The target was a bacterial SnoaL-like domain-containing protein.

Target sequence: MQTAKTPAQLASFVSPQMVKEKRRDDWLALFAEDGVVQDPVGPSPFDPSGQGHRGKAAIAGFYDNIISKGGDFDFTIHASYPCGDECANVWVGRTTGPDGTVNETPMVTIYKVDSAGKILSLRAFWDFSRLLERMGN

Starting nanobody, numbered sequentially along the chain: EVQLVESGGGVVQPGGSLRLSCVASRIDYILYITAWYRQTPGNQRDWLATIVLVGGTKYADSVKGRFTVSRDNAKNTVYLQMNSLRPEDTALYYCRDVLFGYWGQGTLVTVSS

All structures and binding effects here were computed, and none was tested experimentally.

When I33->V was introduced in the binder's CDR1, the predicted complex was tighter. The starting nanobody could not be placed reliably on the target, whereas this design docked with V33 against the target's helical F128. Valine, one carbon smaller, probably fitted this hydrophobic surface more easily. The design became the parent sequence.

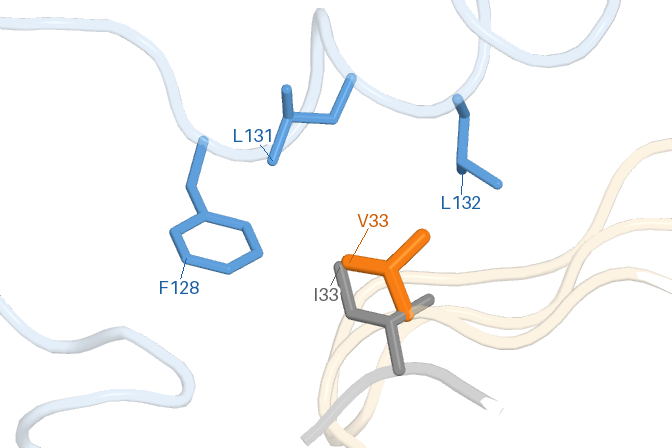
I33->V beside target F128, L131 and L132, with the old side chain gray, the new one orange and target residues blue. The close-ups each come from a single predicted structure, whose polar contacts are dashed; only those that persist from model to model count as bonds in the text.

With V98->I in CDR3, the binder's modeled hold was essentially unchanged. Both side chains rested on target M135, so the extra carbon found no new partner. The parent sequence was kept.

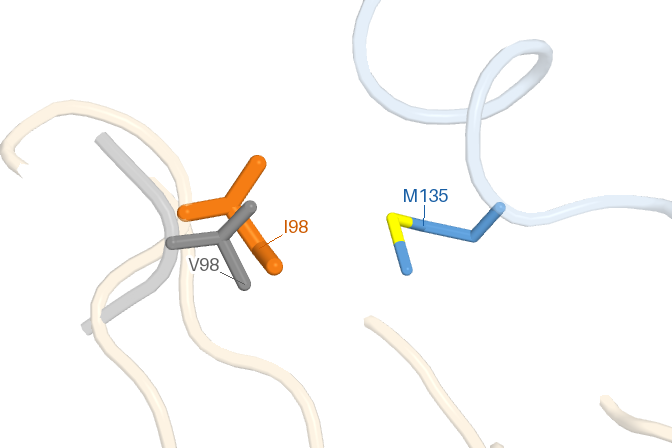
V98->I beside target M135.

The combination R96->I/L99->S/G101->K/Y102->N in CDR3 compromised predicted affinity and was discarded. In the parent sequence, R96 had formed a salt bridge with target D99 and a hydrogen bond to target T101. Binder L99 and Y102 had touched target F46 and P98, respectively, while G101 grazed target P98 and D99. The new design had no reliable placement, and no single substitution could be blamed.

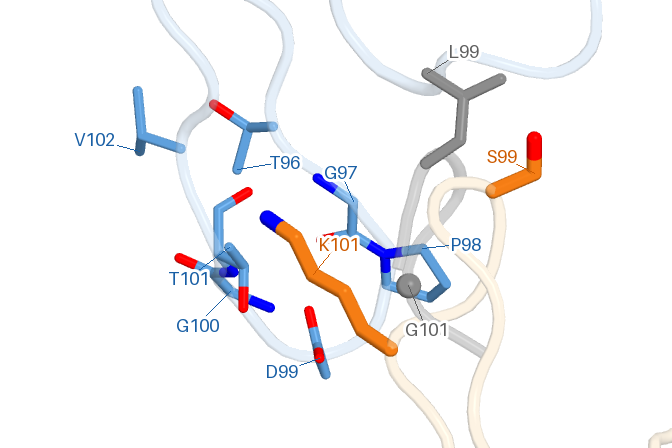
L99->S/G101->K laid onto the earlier design's pose, beside target residues T96 through V102.

Next, L53->W was examined in CDR2. It diminished predicted binding and was dropped. Leucine had lain against P45 in a target loop, but with tryptophan the model found no dependable arrangement. The large, rigid ring may have been hard to accommodate there.

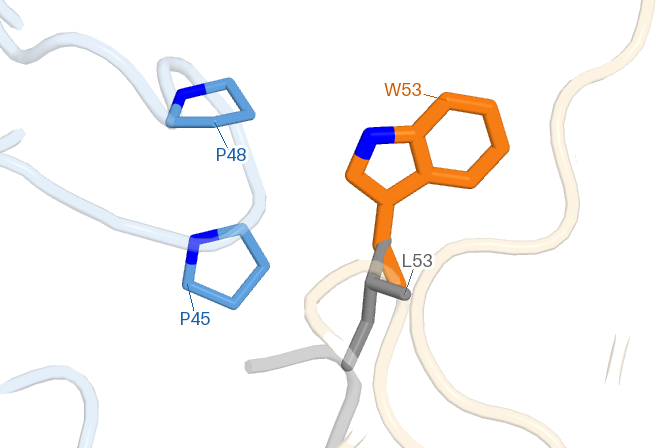
L53->W beside target P45 and P48.

When L53->N was introduced instead, the computed complex was tighter. Asparagine kept the contact with target P45 and added a hydrogen bond to its backbone, suggesting that this spot suited a small polar group. Binder I30 also gained contact with target N65, and V54 with target P48, although T50 left target L132. This design became the parent sequence.

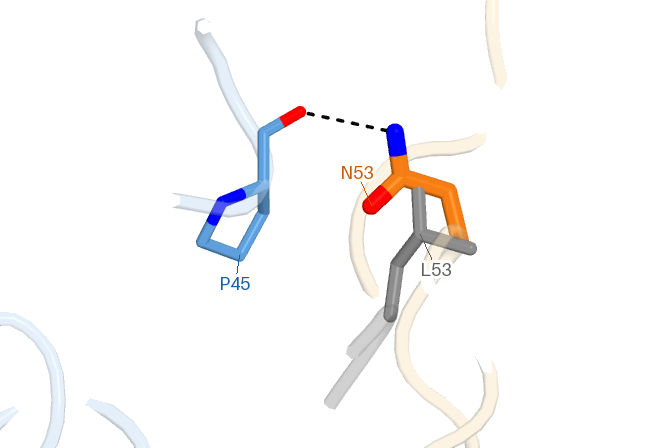
L53->N beside target P45.

With Y32->F/T50->M/V98->T/F100->E, spanning all three CDRs, the predicted hold loosened greatly. Binder Y32 had touched target F46 and I66, V98 had touched M135, and F100 had covered I66, K69 and G70; T50 had no consistent partner. The design could not be docked convincingly and was discarded. Trading nonpolar side chains for polar or charged ones was a plausible cause, but the substitutions were not tested separately.

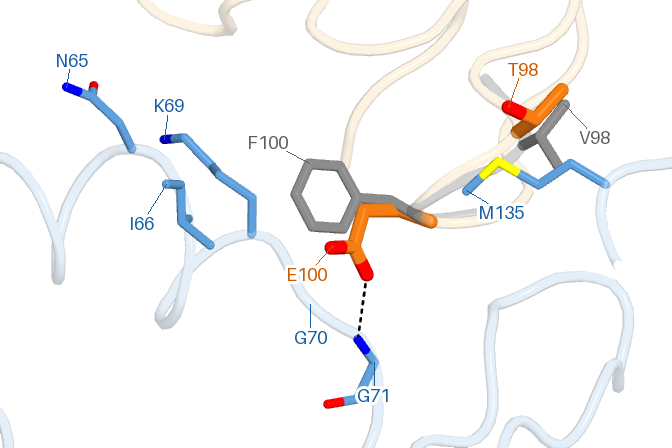
F100->E and V98->T beside target N65, I66, K69, G70, G71 and M135.

The V54->I substitution in CDR2 left predicted affinity about the same. Valine had touched target P48, and isoleucine reached P45 as well. The wider contact brought no clear benefit, so the parent sequence stayed.

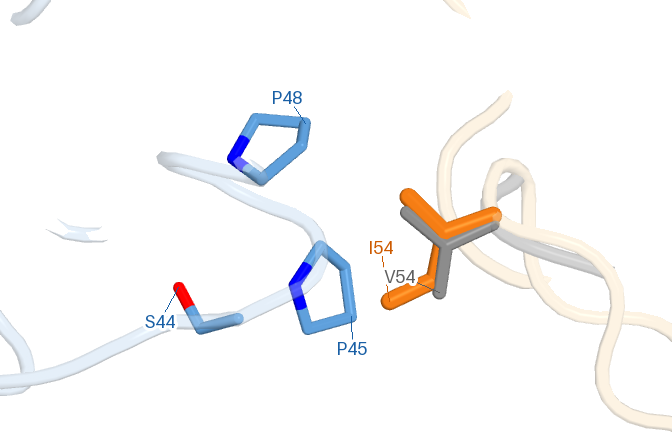
V54->I beside target S44, P45 and P48.

V52->T, also in CDR2, was examined next. It enhanced modeled binding and was carried forward. Threonine resembles valine in shape and lay against target P45 just as valine had, with no hydrogen bond to the target. The gain may have been indirect, since binder W47 and T50 now reached target M135, and T50 returned to target L132.

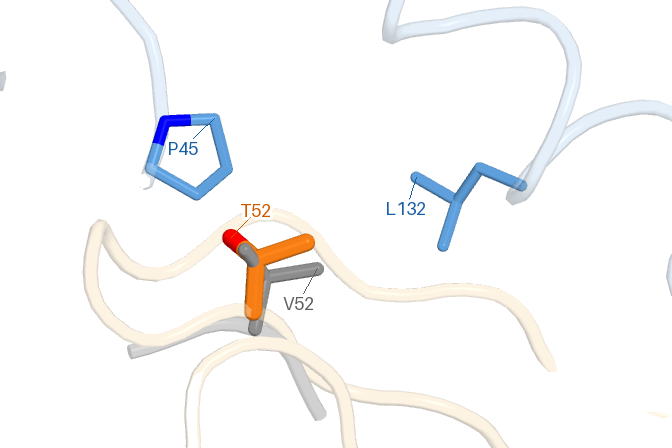
V52->T beside target P45 and L132.

When G101->D was introduced in CDR3, the predicted complex was far weaker. Glycine had only brushed target P98 and D99. Aspartate formed a hydrogen bond to target N103 but put a negative charge near D99, and repulsion probably outweighed that bond. Binder R96 lost its salt bridge to target D99, and binder K58 lost its hydrogen bonds to the target backbone at E133 and M135. Glycine was retained.

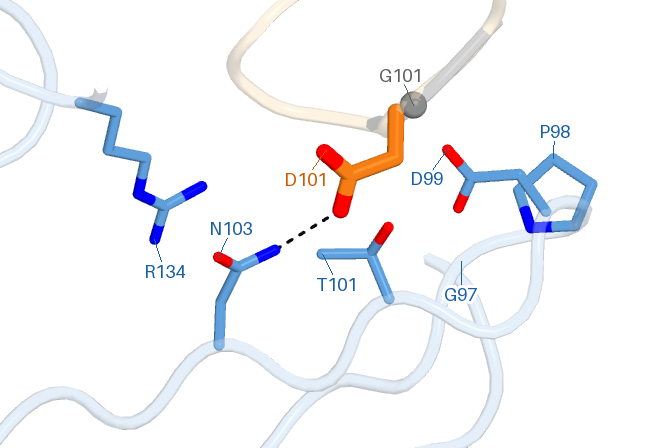
G101->D beside target G97, P98, D99, T101, N103 and R134.

With L99->V in CDR3, the computed hold barely changed. Either side chain offered a nonpolar surface to target F46. Binder V33 gained target L132, while binder T50, V54 and K58 lost contacts with target L132, P45 and E133, respectively. The parent sequence was kept.

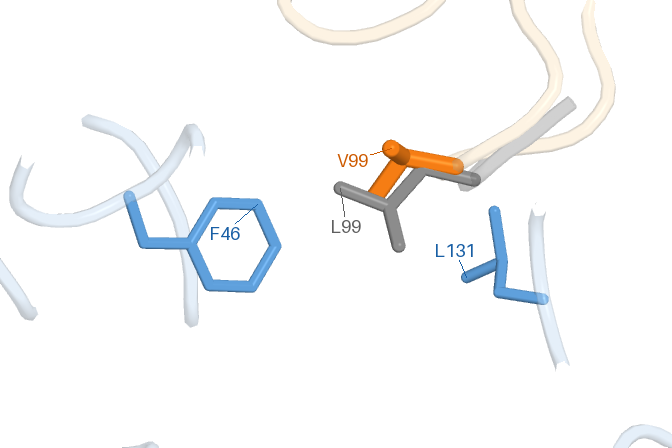
L99->V beside target F46 and L131.

The V33->I reversion reduced predicted affinity. Isoleucine touched target L131 and L132 in addition to F128, but binder Y32 lost target P45, T50 lost L132, and K58 lost its bond to the E133 backbone. The larger side chain may have nudged its neighbors away from the target, making extra local contact a poor trade. Valine stayed.

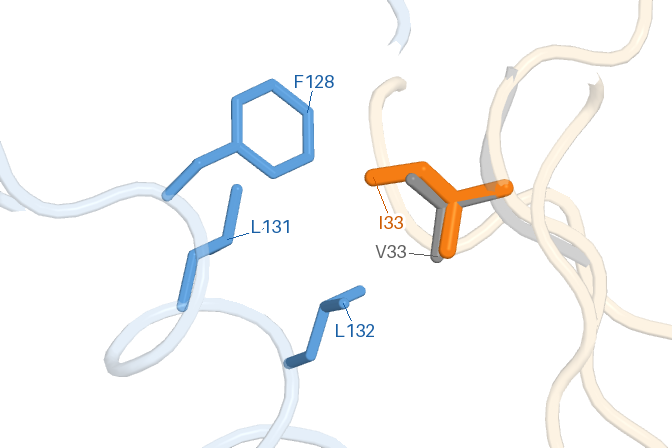
V33->I beside target F128, L131 and L132.

Then T52->L/V54->I/V98->I/L99->V was examined across CDR2 and CDR3. It enhanced predicted binding, and the design became the parent sequence. Binder positions 52, 54 and 99 kept their target partners (P45, the P45/P48 pair and F46), while I98 reached L131 as well as M135. Binder D28 gained a salt bridge and a backbone hydrogen bond with target K69, although W47, T50 and K58 lost contacts with target G136, L132 and E133. The last three substitutions had each been neutral in earlier backgrounds, but T52->L was never tested alone, so the credit belonged to the set.

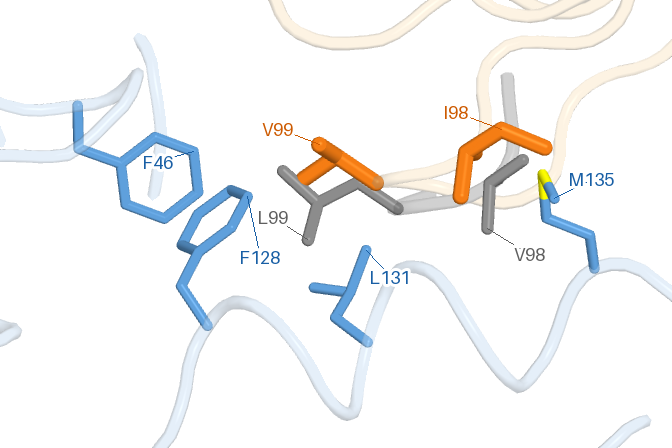
L99->V and V98->I beside target F46, F128, L131 and M135.

When Y32->W was introduced in CDR1, the modeled complex was weaker. Tryptophan touched the same target residues as tyrosine, P45, F46 and I66, but binder D28 lost its backbone hydrogen bond with target K69. The bulkier ring may have shifted CDR1. Tyrosine was retained.

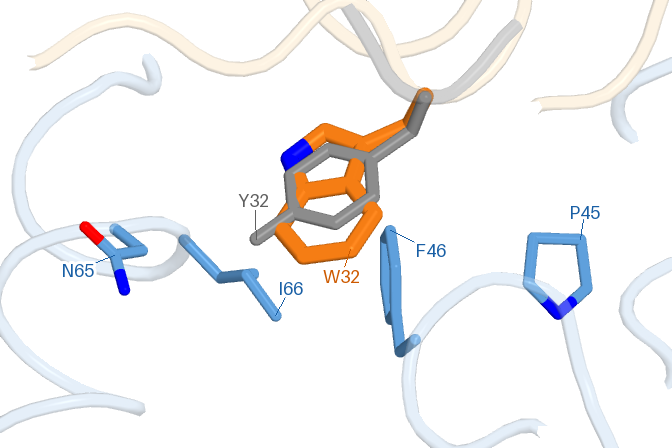
Y32->W beside target P45, F46, N65 and I66.

With L52->R in CDR2, the predicted hold loosened sharply. Leucine had rested on target P45, whereas the arginine design had no credible docking. Valine, threonine and leucine had all been accommodated here, so arginine's length or charge was the likely problem. The design was dropped.

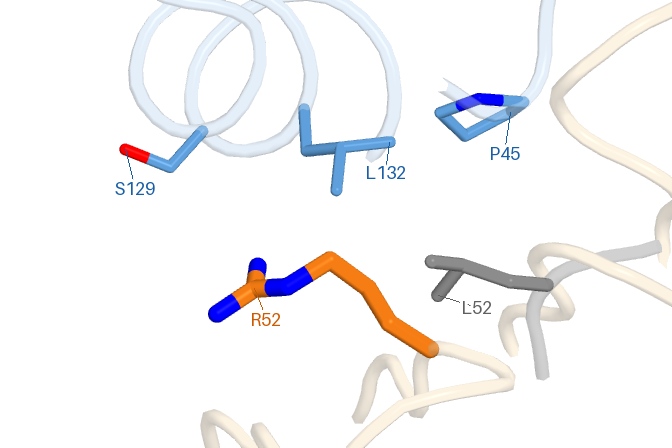
L52->R beside target P45, S129 and L132.

The I98->V reversion in CDR3 spared predicted affinity. Valine touched target L131 and M135 just as isoleucine had, so that wider contact did not require the extra carbon. Binder D28 lost its salt bridge to target K69 at no evident cost. The parent sequence was kept.

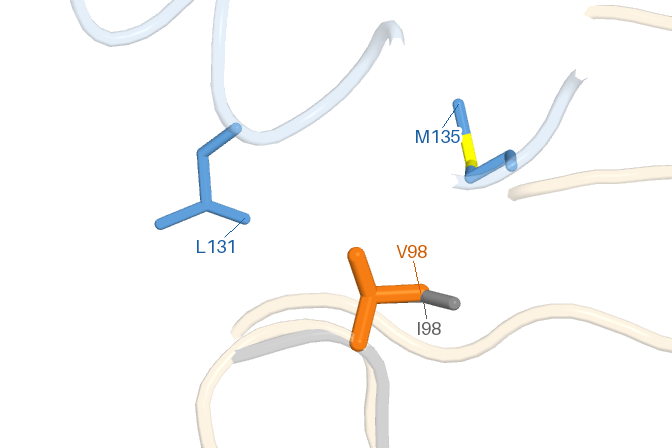
I98->V beside target L131 and M135.

The N53->L reversion in CDR2 was also examined. It greatly diminished predicted binding and was discarded. Leucine's side chain could not make asparagine's hydrogen bond to the target P45 backbone, and the design could no longer be positioned with confidence. An earlier design had docked with leucine here, so reliance on asparagine seemed to have grown as neighboring residues changed.

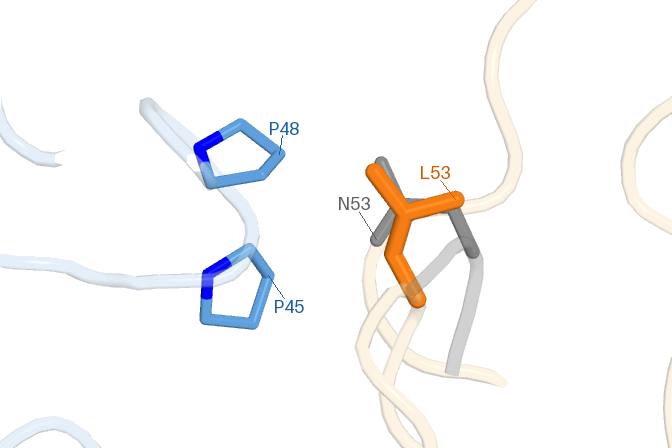
N53->L beside target P45 and P48.

The best design overall carried I33->V/V52->L/L53->N/V54->I/V98->I/L99->V relative to the starting nanobody. It was predicted to bind far better than the start, though confidence in its interface was only moderate.

Final sequence: EVQLVESGGGVVQPGGSLRLSCVASRIDYILYVTAWYRQTPGNQRDWLATILNIGGTKYADSVKGRFTVSRDNAKNTVYLQMNSLRPEDTALYYCRDIVFGYWGQGTLVTVSS

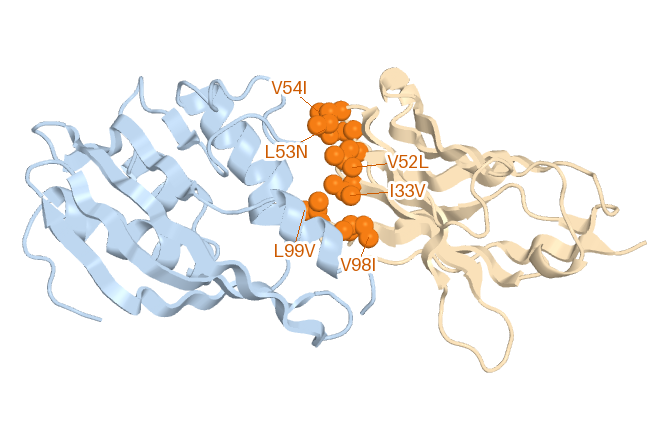
The whole final complex, with the target pale blue, the binder pale orange and side chains that differ from the start as orange spheres.

The predictions favored a largely nonpolar binder surface with a few well-placed polar groups. Against the target loop bearing P45, F46 and P48, they favored asparagine at binder position 53 for its backbone hydrogen bond, and a modest, uncharged side chain at 52. Valine or isoleucine served at 54, and leucine or valine at 99. Against target F128, L131, L132 and M135, they favored valine at binder position 33 and accepted valine or isoleucine at 98. Binder T50 and framework W47 also touched M135, while framework Y37 bonded to its backbone.

Binder aromatics covered much of the remaining site: Y32 met target P45, F46 and I66, F100 met I66, K69 and G70, and Y102 met P98. Binder Y29 and D28 also engaged target K69. Of these positions, only 32 was varied alone, and tyrosine was preferred to tryptophan.

The predictions argued against extra bulk at binder positions 32 and 33, leucine or tryptophan at 53, arginine at 52, and a negative charge at 101 near target D99. They also disfavored both sets of substitutions that put polar or charged residues in place of CDR3's hydrophobic ones. Touching more of the target did not by itself improve predicted binding, particularly when neighboring contacts were lost.